The binder covered a surface of the thioredoxin-like [2Fe-2S] ferredoxin from the Terrabacteria group that comprised an exposed strand, the helical stretch beside it and the adjoining loops. The starting design, an 81-residue minibinder, laid its N-terminal loop along the strand and set its first and third helices against the rest of the site.

Target sequence: MKVTVCIGSSCHLKGSRQVVEQLQYLIAEEKLGDKIKLGGTFCMGKCQQGVCVTVDDVFYSVTPETVGEFFEKEIKQKV

Starting binder sequence: EPNLPFYFKVDEEKFKKQMKIVRDVFIKYGYEDEFERSFKKFIKVYKKMKKEDSSEDSNELYRLWMEMVDKMELILKENAN

This is the structural model for those sequences.
């Protein structure tokens, strides 16, 4: 499973660092590090109300406040 | 930080646009010399990663990028007042 977070300058100001850190923590806590490839990219302006995240090329808009629920529903259940 | 690998996927066109945004903030507030030093470090690792395609270089690129955008955010916060 490939998870990609936008880490561009605009997404950084919207909390992408917190999104990455929470995903790293959750992947480690659930011991999914061998099953999930976490990385970063530049989405260049697709950040409407949150941080751009893709899971196997499916696009999501995520915030630091919603990333826990997002991980459960779209990553953990589907890995 | 955890020892989980972090893959930094760099599209050259998007990278150039992102670096320009960061550069413009550094220059605006008098940090041009610091930007040039950080940029040189990043480009050196980027060229190495492009040739060798190593996960260690990808993690280092992420750390260097995060240092640059962290400084950009600090500059913006310090000059918001």
């Amino acid at each position: 499973m490939k998870v990609t977070v936008c880490i561009g300058s605009s997404c950084h100001l919207k909390g992408s660092r917190q999104v990455v850190e929470q995903l790293q923590y959750l992947i480690a806590e659930e011991k999914l590090g061998d099953k999930i490839k976490l990385g970063g990219t530049f989405c260049m302006g697709k950040c409407q109300q949150g941080v751009c995240v893709t899971v196997d090329d499916v696009f999501y808009s995520v915030t630091p406040e919603t990333v826990g629920e997002f991980f459960e529903k779209e990553i953990k259940q589907k890995v | 930080e955890p020892n989980l690998p972090f893959y930094f996927k760099v599209d050259e066109e998007k990278f150039k646009k992102q670096m320009k945004i960061v550069r413009d903030v550094f220059i605006k507030y008098g940090y041009e010399d610091e930007f040039e030093r950080s940029f040189k470090k990043f480009i050196k690792v980027y060229k190495k990663m492009k040739k060798e395609d190593s996960s260690e270089d990808s993690n280092e690129l992420y750390r260097l990028w995060m240092e640059m955008v962290d400084k950009m955010e600090l500059i913006l916060k310090e000059n918001a007042n």

All structures and binding effects described here, however plausible, were computed rather than measured. Each design carried one binder substitution and was compared with the incumbent, the best design up to that point.

## Design 1: Q18→N

The Q18→N change was predicted to be neutral for binding. In the binder's first helix, Q18 lay against target G8 and F42 and hydrogen-bonded to the backbone and side chain of target S9. Asparagine, the same amide on a shorter stem, preserved these contacts. Added hydrogen bonds from binder Y7 and K9 to target T4 and T41, respectively, brought no net advantage, and the starting design remained the incumbent.

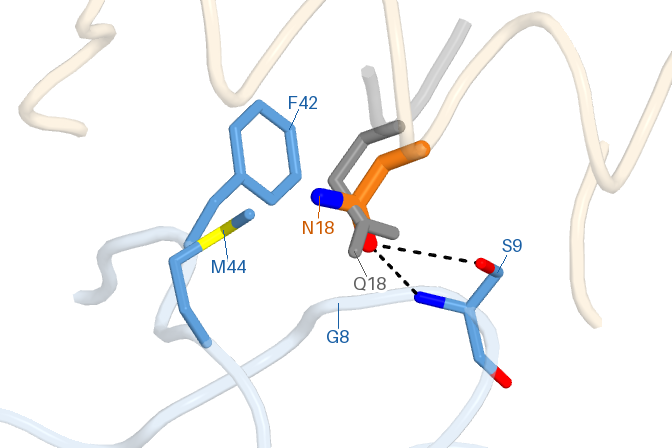
Q18→N beside target G8, S9, F42 and M44, with the old side chain in gray, the new one in orange and target residues in blue. Dashes in these pictures mark polar contacts in a single prediction; the description keeps to bonds found in a majority of the models.

## Design 2: W65→K

Our calculations indicated that W65→K strongly disfavored complex formation. From the binder's third helix, W65 had rested against target I7, G8 and F42 and hydrogen-bonded to the I7 backbone. The lysine variant could not be placed reliably on the target, so its contacts were unknown. A flexible, charged chain was presumably a poor substitute for a broad ring on this nonpolar patch. W65 was retained.

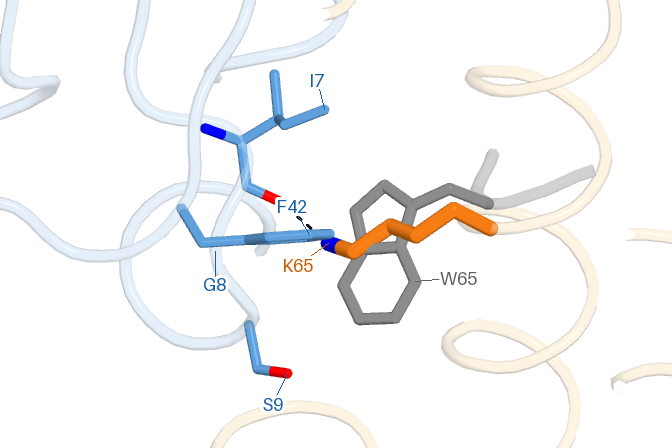
W65→K with target I7, G8, S9 and F42.

## Design 3: E1→G

For the E1→G variant, predicted binding to the target improved. The binder's first residue had only grazed target Q24, and glycine grazed target Q24 and A28. Such marginal contacts did not explain the gain, although removing a charge or freeing the chain end may have contributed. This design became the incumbent, and G1 was carried forward.

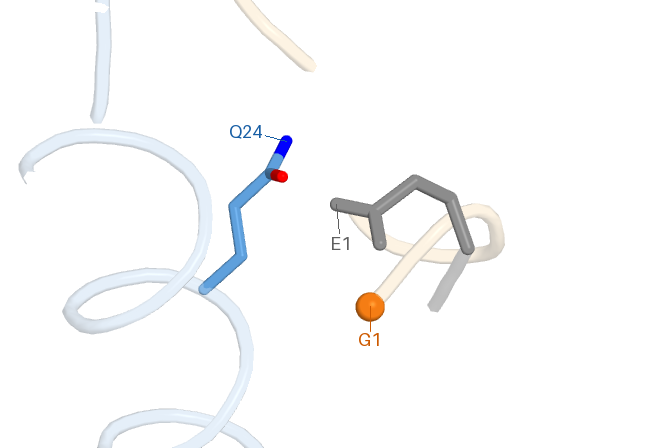
E1→G near target Q24, with the old binder laid onto the new pose.

## Design 4: F6→E

According to the prediction, the F6→E variant bound the target worse than the incumbent. In the binder's N-terminal loop, F6 had nestled among target I7, V20, L38, G39 and G40. Glutamate instead lay against target K37 and made a backbone hydrogen bond with L38, while binder Y7 lost its own bond to that residue. Binder L4 also left target I27 and A28. New backbone hydrogen bonds from the loop to target Q24 apparently did not compensate for the vacated hydrophobic surface, and F6 stayed.

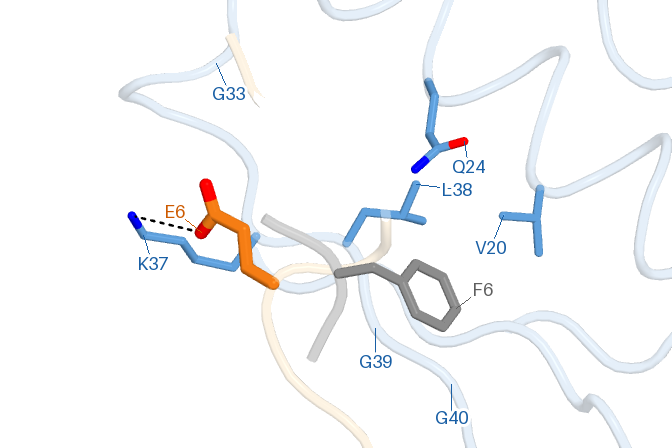
F6→E with target V20, Q24 and K37 through G40.

## Design 5: V22→S

With V22→S, the modelled binder appeared to bind less tightly. V22, in the first helix, had made only glancing contact with target S9. Serine formed a hydrogen bond to it, but binder Q18 exchanged its side-chain bond to the S9 hydroxyl for one made through its backbone, and binder F6 lost target I7. The new hydroxyl may have disturbed an existing polar arrangement, and serine also supports helices poorly. The incumbent was unchanged.

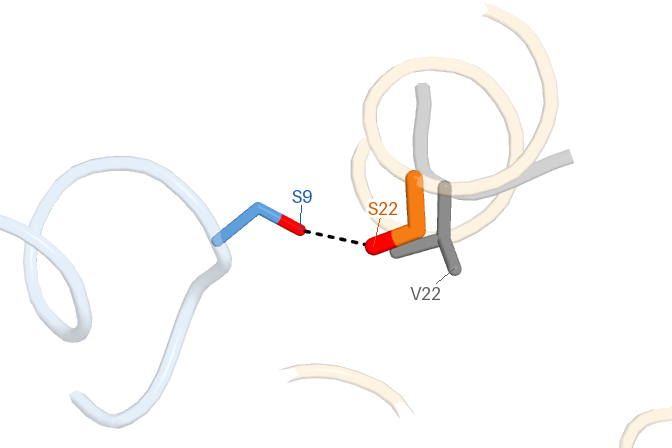
V22→S beside target S9.

## Design 6: Q18→F

The Q18→F change was predicted to hurt binding severely. Phenylalanine touched target G8, S9, F42 and C43, and its backbone hydrogen-bonded to S9, but the ring could not reproduce the bonds made by the glutamine amide. Since asparagine had kept those bonds and been tolerated, polar pairing with target S9 seemed to matter more here than added contact area. Q18 was kept.

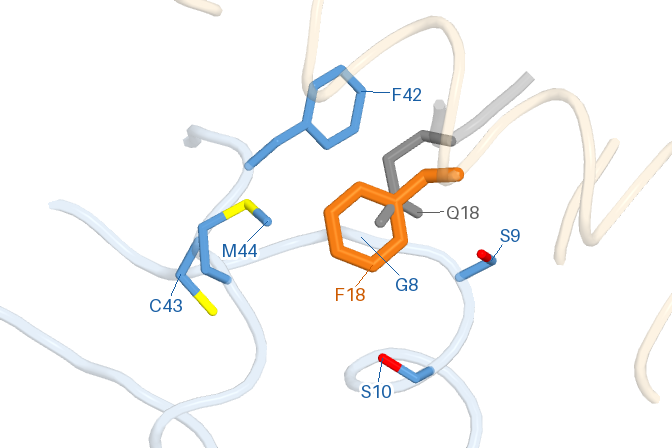
Q18→F among target G8, S9, S10, F42, C43 and M44.

## Design 7: W65→L

Our calculations indicated that W65→L weighed heavily against complex formation. No dependable bound arrangement emerged to compare with the tryptophan's contacts at target I7, G8 and F42. Leucine is nonpolar, so the earlier lysine result was probably more than a matter of charge: both replacements lacked the flat indole and its precisely placed hydrogen-bond donor. The incumbent stood.

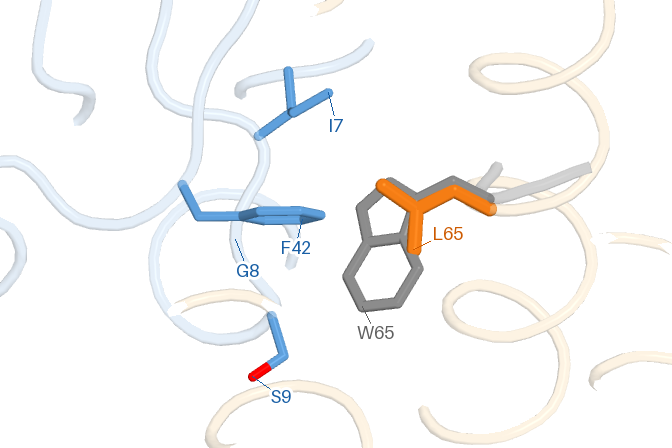
W65→L with target I7, G8, S9 and F42.

## Design 8: V22→Y

For the V22→Y variant, computed binding deteriorated. Tyrosine made fuller contact with target S9 than valine had, but binder F6 lost target I7, binder W65 lost target G8, and binder D70 lost its hydrogen bond to target H12. The large ring may have nudged the binder out of position. Neither a small nor a large hydroxyl-bearing residue had matched valine, which was retained.

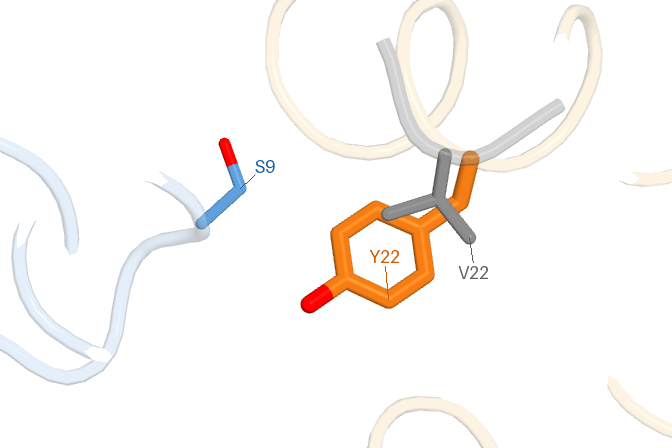
V22→Y beside target S9.

## Design 9: F6→R

According to the prediction, the F6→R variant bound far worse than the incumbent. Arginine merely brushed target L38, giving up the phenylalanine's contacts with target I7, V20, G39 and G40. Binder Y7 again lost its backbone pairing with target L38, and binder L4 lost target A28. With both charges disfavored, the nonpolar ring seemed to hold the loop in register along the target strand. F6 remained.

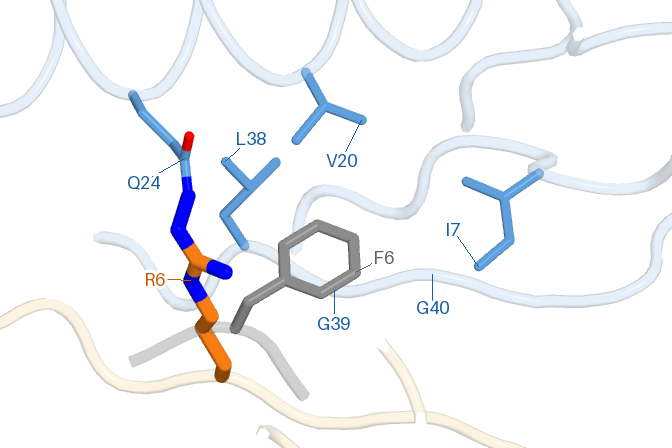
F6→R with target I7, V20, Q24 and L38 through G40.

## Design 10: I21→L

With I21→L, the binder appeared in the calculations to bind about as tightly. Both isomers sat in the first helix at the fringe of the interface, scarcely reaching target S9. Moving a side-chain branch probably mattered little with so little target surface nearby. The substitution was not carried forward.

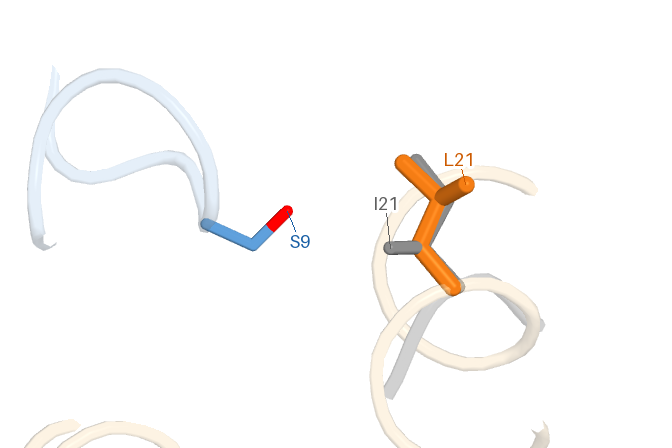
I21→L near target S9.

## Design 11: M66→Q

The M66→Q change had an essentially neutral effect on predicted binding. In the third helix, methionine had leaned against target R17, whereas glutamine hydrogen-bonded to target H12. A packing contact thus seemed to have been traded for a polar one of similar worth, which was plausible beside these polar target residues. The incumbent kept M66.

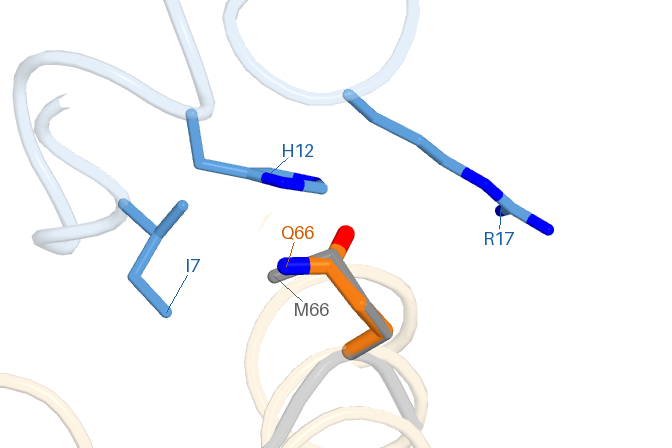
M66→Q with target I7, H12 and R17.

## Design 12: V69→L

Our calculations indicated that V69→L favored complex formation. Valine, in the third helix, had contacted target H12, and the longer leucine reached target S9 as well. This reach, perhaps aided by leucine's preference for helices, apparently outweighed losses nearby: binder W65 left target G8, binder M72 left target L13, and binder E73 lost its hydrogen bond to target H12. The new incumbent carried E1→G/V69→L.

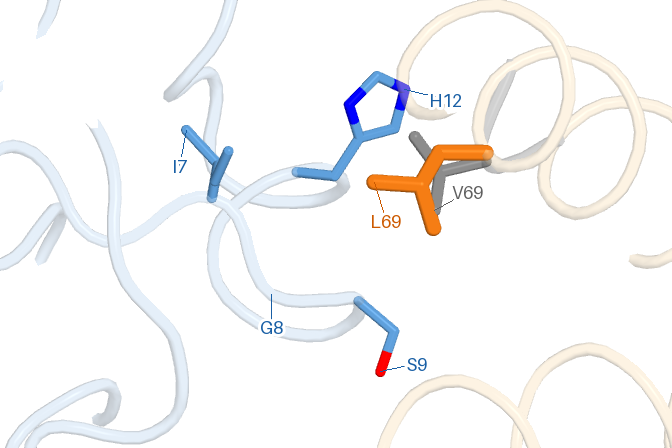
V69→L with target I7, G8, S9 and H12.

## Design 13: F15→L

For the F15→L variant, binding was predicted to improve. This first-helix position touched target F42 before and after the substitution, while binder M66 gained contact with target I7. The smaller side chain may have let the helices settle more snugly while still offering a nonpolar partner to the target's ring. The incumbent became E1→G/F15→L/V69→L.

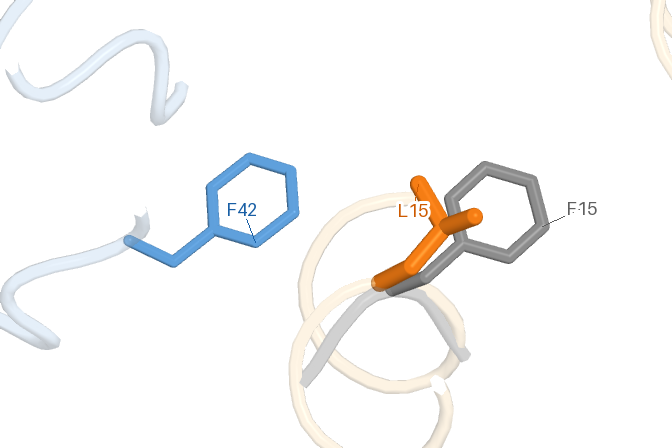
F15→L beside target F42.

## Design 14: W65→V

According to the prediction, the W65→V variant bound much more weakly than the incumbent. Valine still touched target F42 but lost both the packing and the hydrogen bond with target I7, from which binder F6 also withdrew. Binder F8 and Y62 gained contacts with target F42 and I7, respectively, but these apparently could not replace the indole. W65 was again retained.

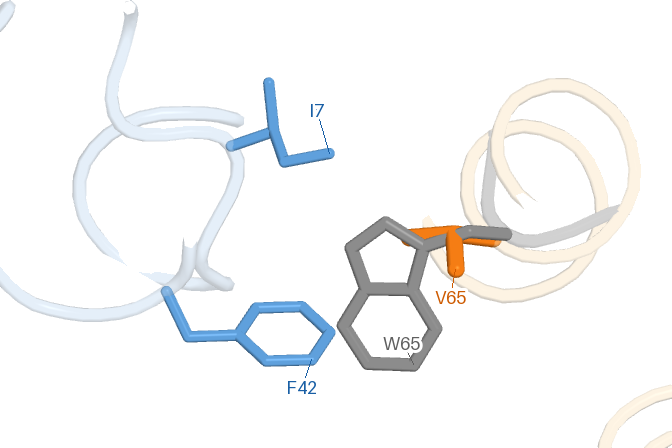
W65→V with target I7 and F42.

## Design 15: V10→M

With V10→M, the modelled binder appeared to hold the target less tightly. Both residues contacted target F42 from the loop preceding the first helix, and binder Y62 gained contact with target I7. The contacts did not account for the decline, though ordering a longer, more flexible side chain may have carried a cost. V10 stayed.

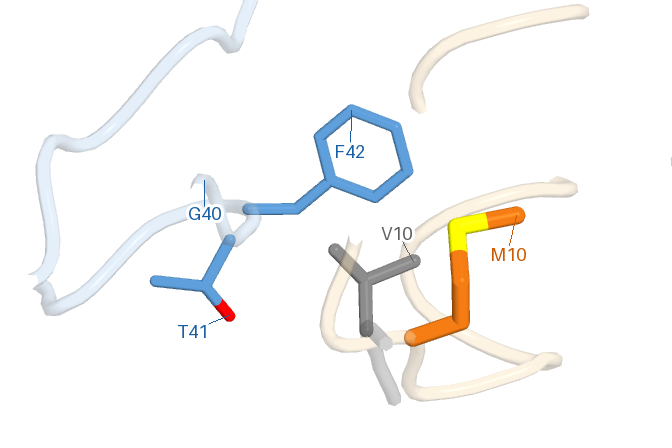
V10→M with target G40, T41 and F42.

## Design 16: L69→I

The L69→I change was predicted to hurt binding greatly. Isoleucine touched target S9 and H12 just as leucine had. Binder M66 lost target I7, binder Y62 gained it, and binder E73 recovered its hydrogen bond to target H12, none of which readily explained so large a drop. Isoleucine and valine both branch next to the backbone, a shape that may have suited this helical site less well than leucine's. L69 was kept.

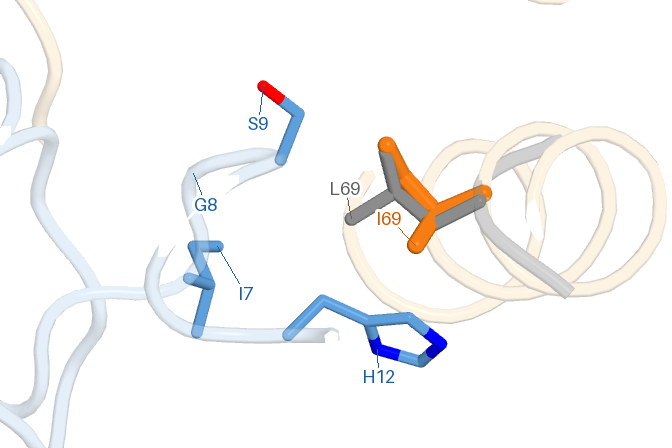
L69→I with target I7, G8, S9 and H12.

## The resulting binder and the target's preferences

The best design overall was E1→G/F15→L/V69→L. It was predicted to bind far better than the starting design, with a confidently modelled interface.

Final binder sequence: GPNLPFYFKVDEEKLKKQMKIVRDVFIKYGYEDEFERSFKKFIKVYKKMKKEDSSEDSNELYRLWMEMLDKMELILKENAN

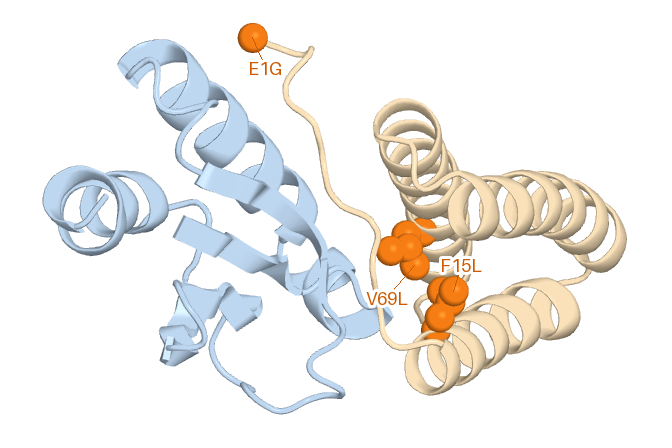
The whole final complex, with the target in pale blue, the binder in pale orange and the side chains that differ from the start as orange spheres.

The predictions favored a binder anchored by aromatic residues at positions 6 and 65. Binder F6 covered the nonpolar surface around target I7, V20 and L38, beside the backbone pairing of binder Y7 with the target strand. Binder W65 spanned target I7 and F42 and hydrogen-bonded to the I7 backbone. At binder position 18, an amide able to bond with target S9 was preferred, and either glutamine or asparagine served.

Around these anchors, the calculations favored leucine at binder position 69 against target S9 and H12, leucine at 15 against target F42, valine at 10 and 22, and, for unclear reasons, glycine at 1. Binder positions 21 and 66 tolerated the one alternative tried at each. Binder D70 paired with target H12 and R17, but its contribution was never tested directly. The substitutions to avoid, according to the predictions, were a charge at binder position 6, lysine or a smaller aliphatic residue at 65, phenylalanine at 18, a β-branched residue at 69, serine or tyrosine at 22, and methionine at 10.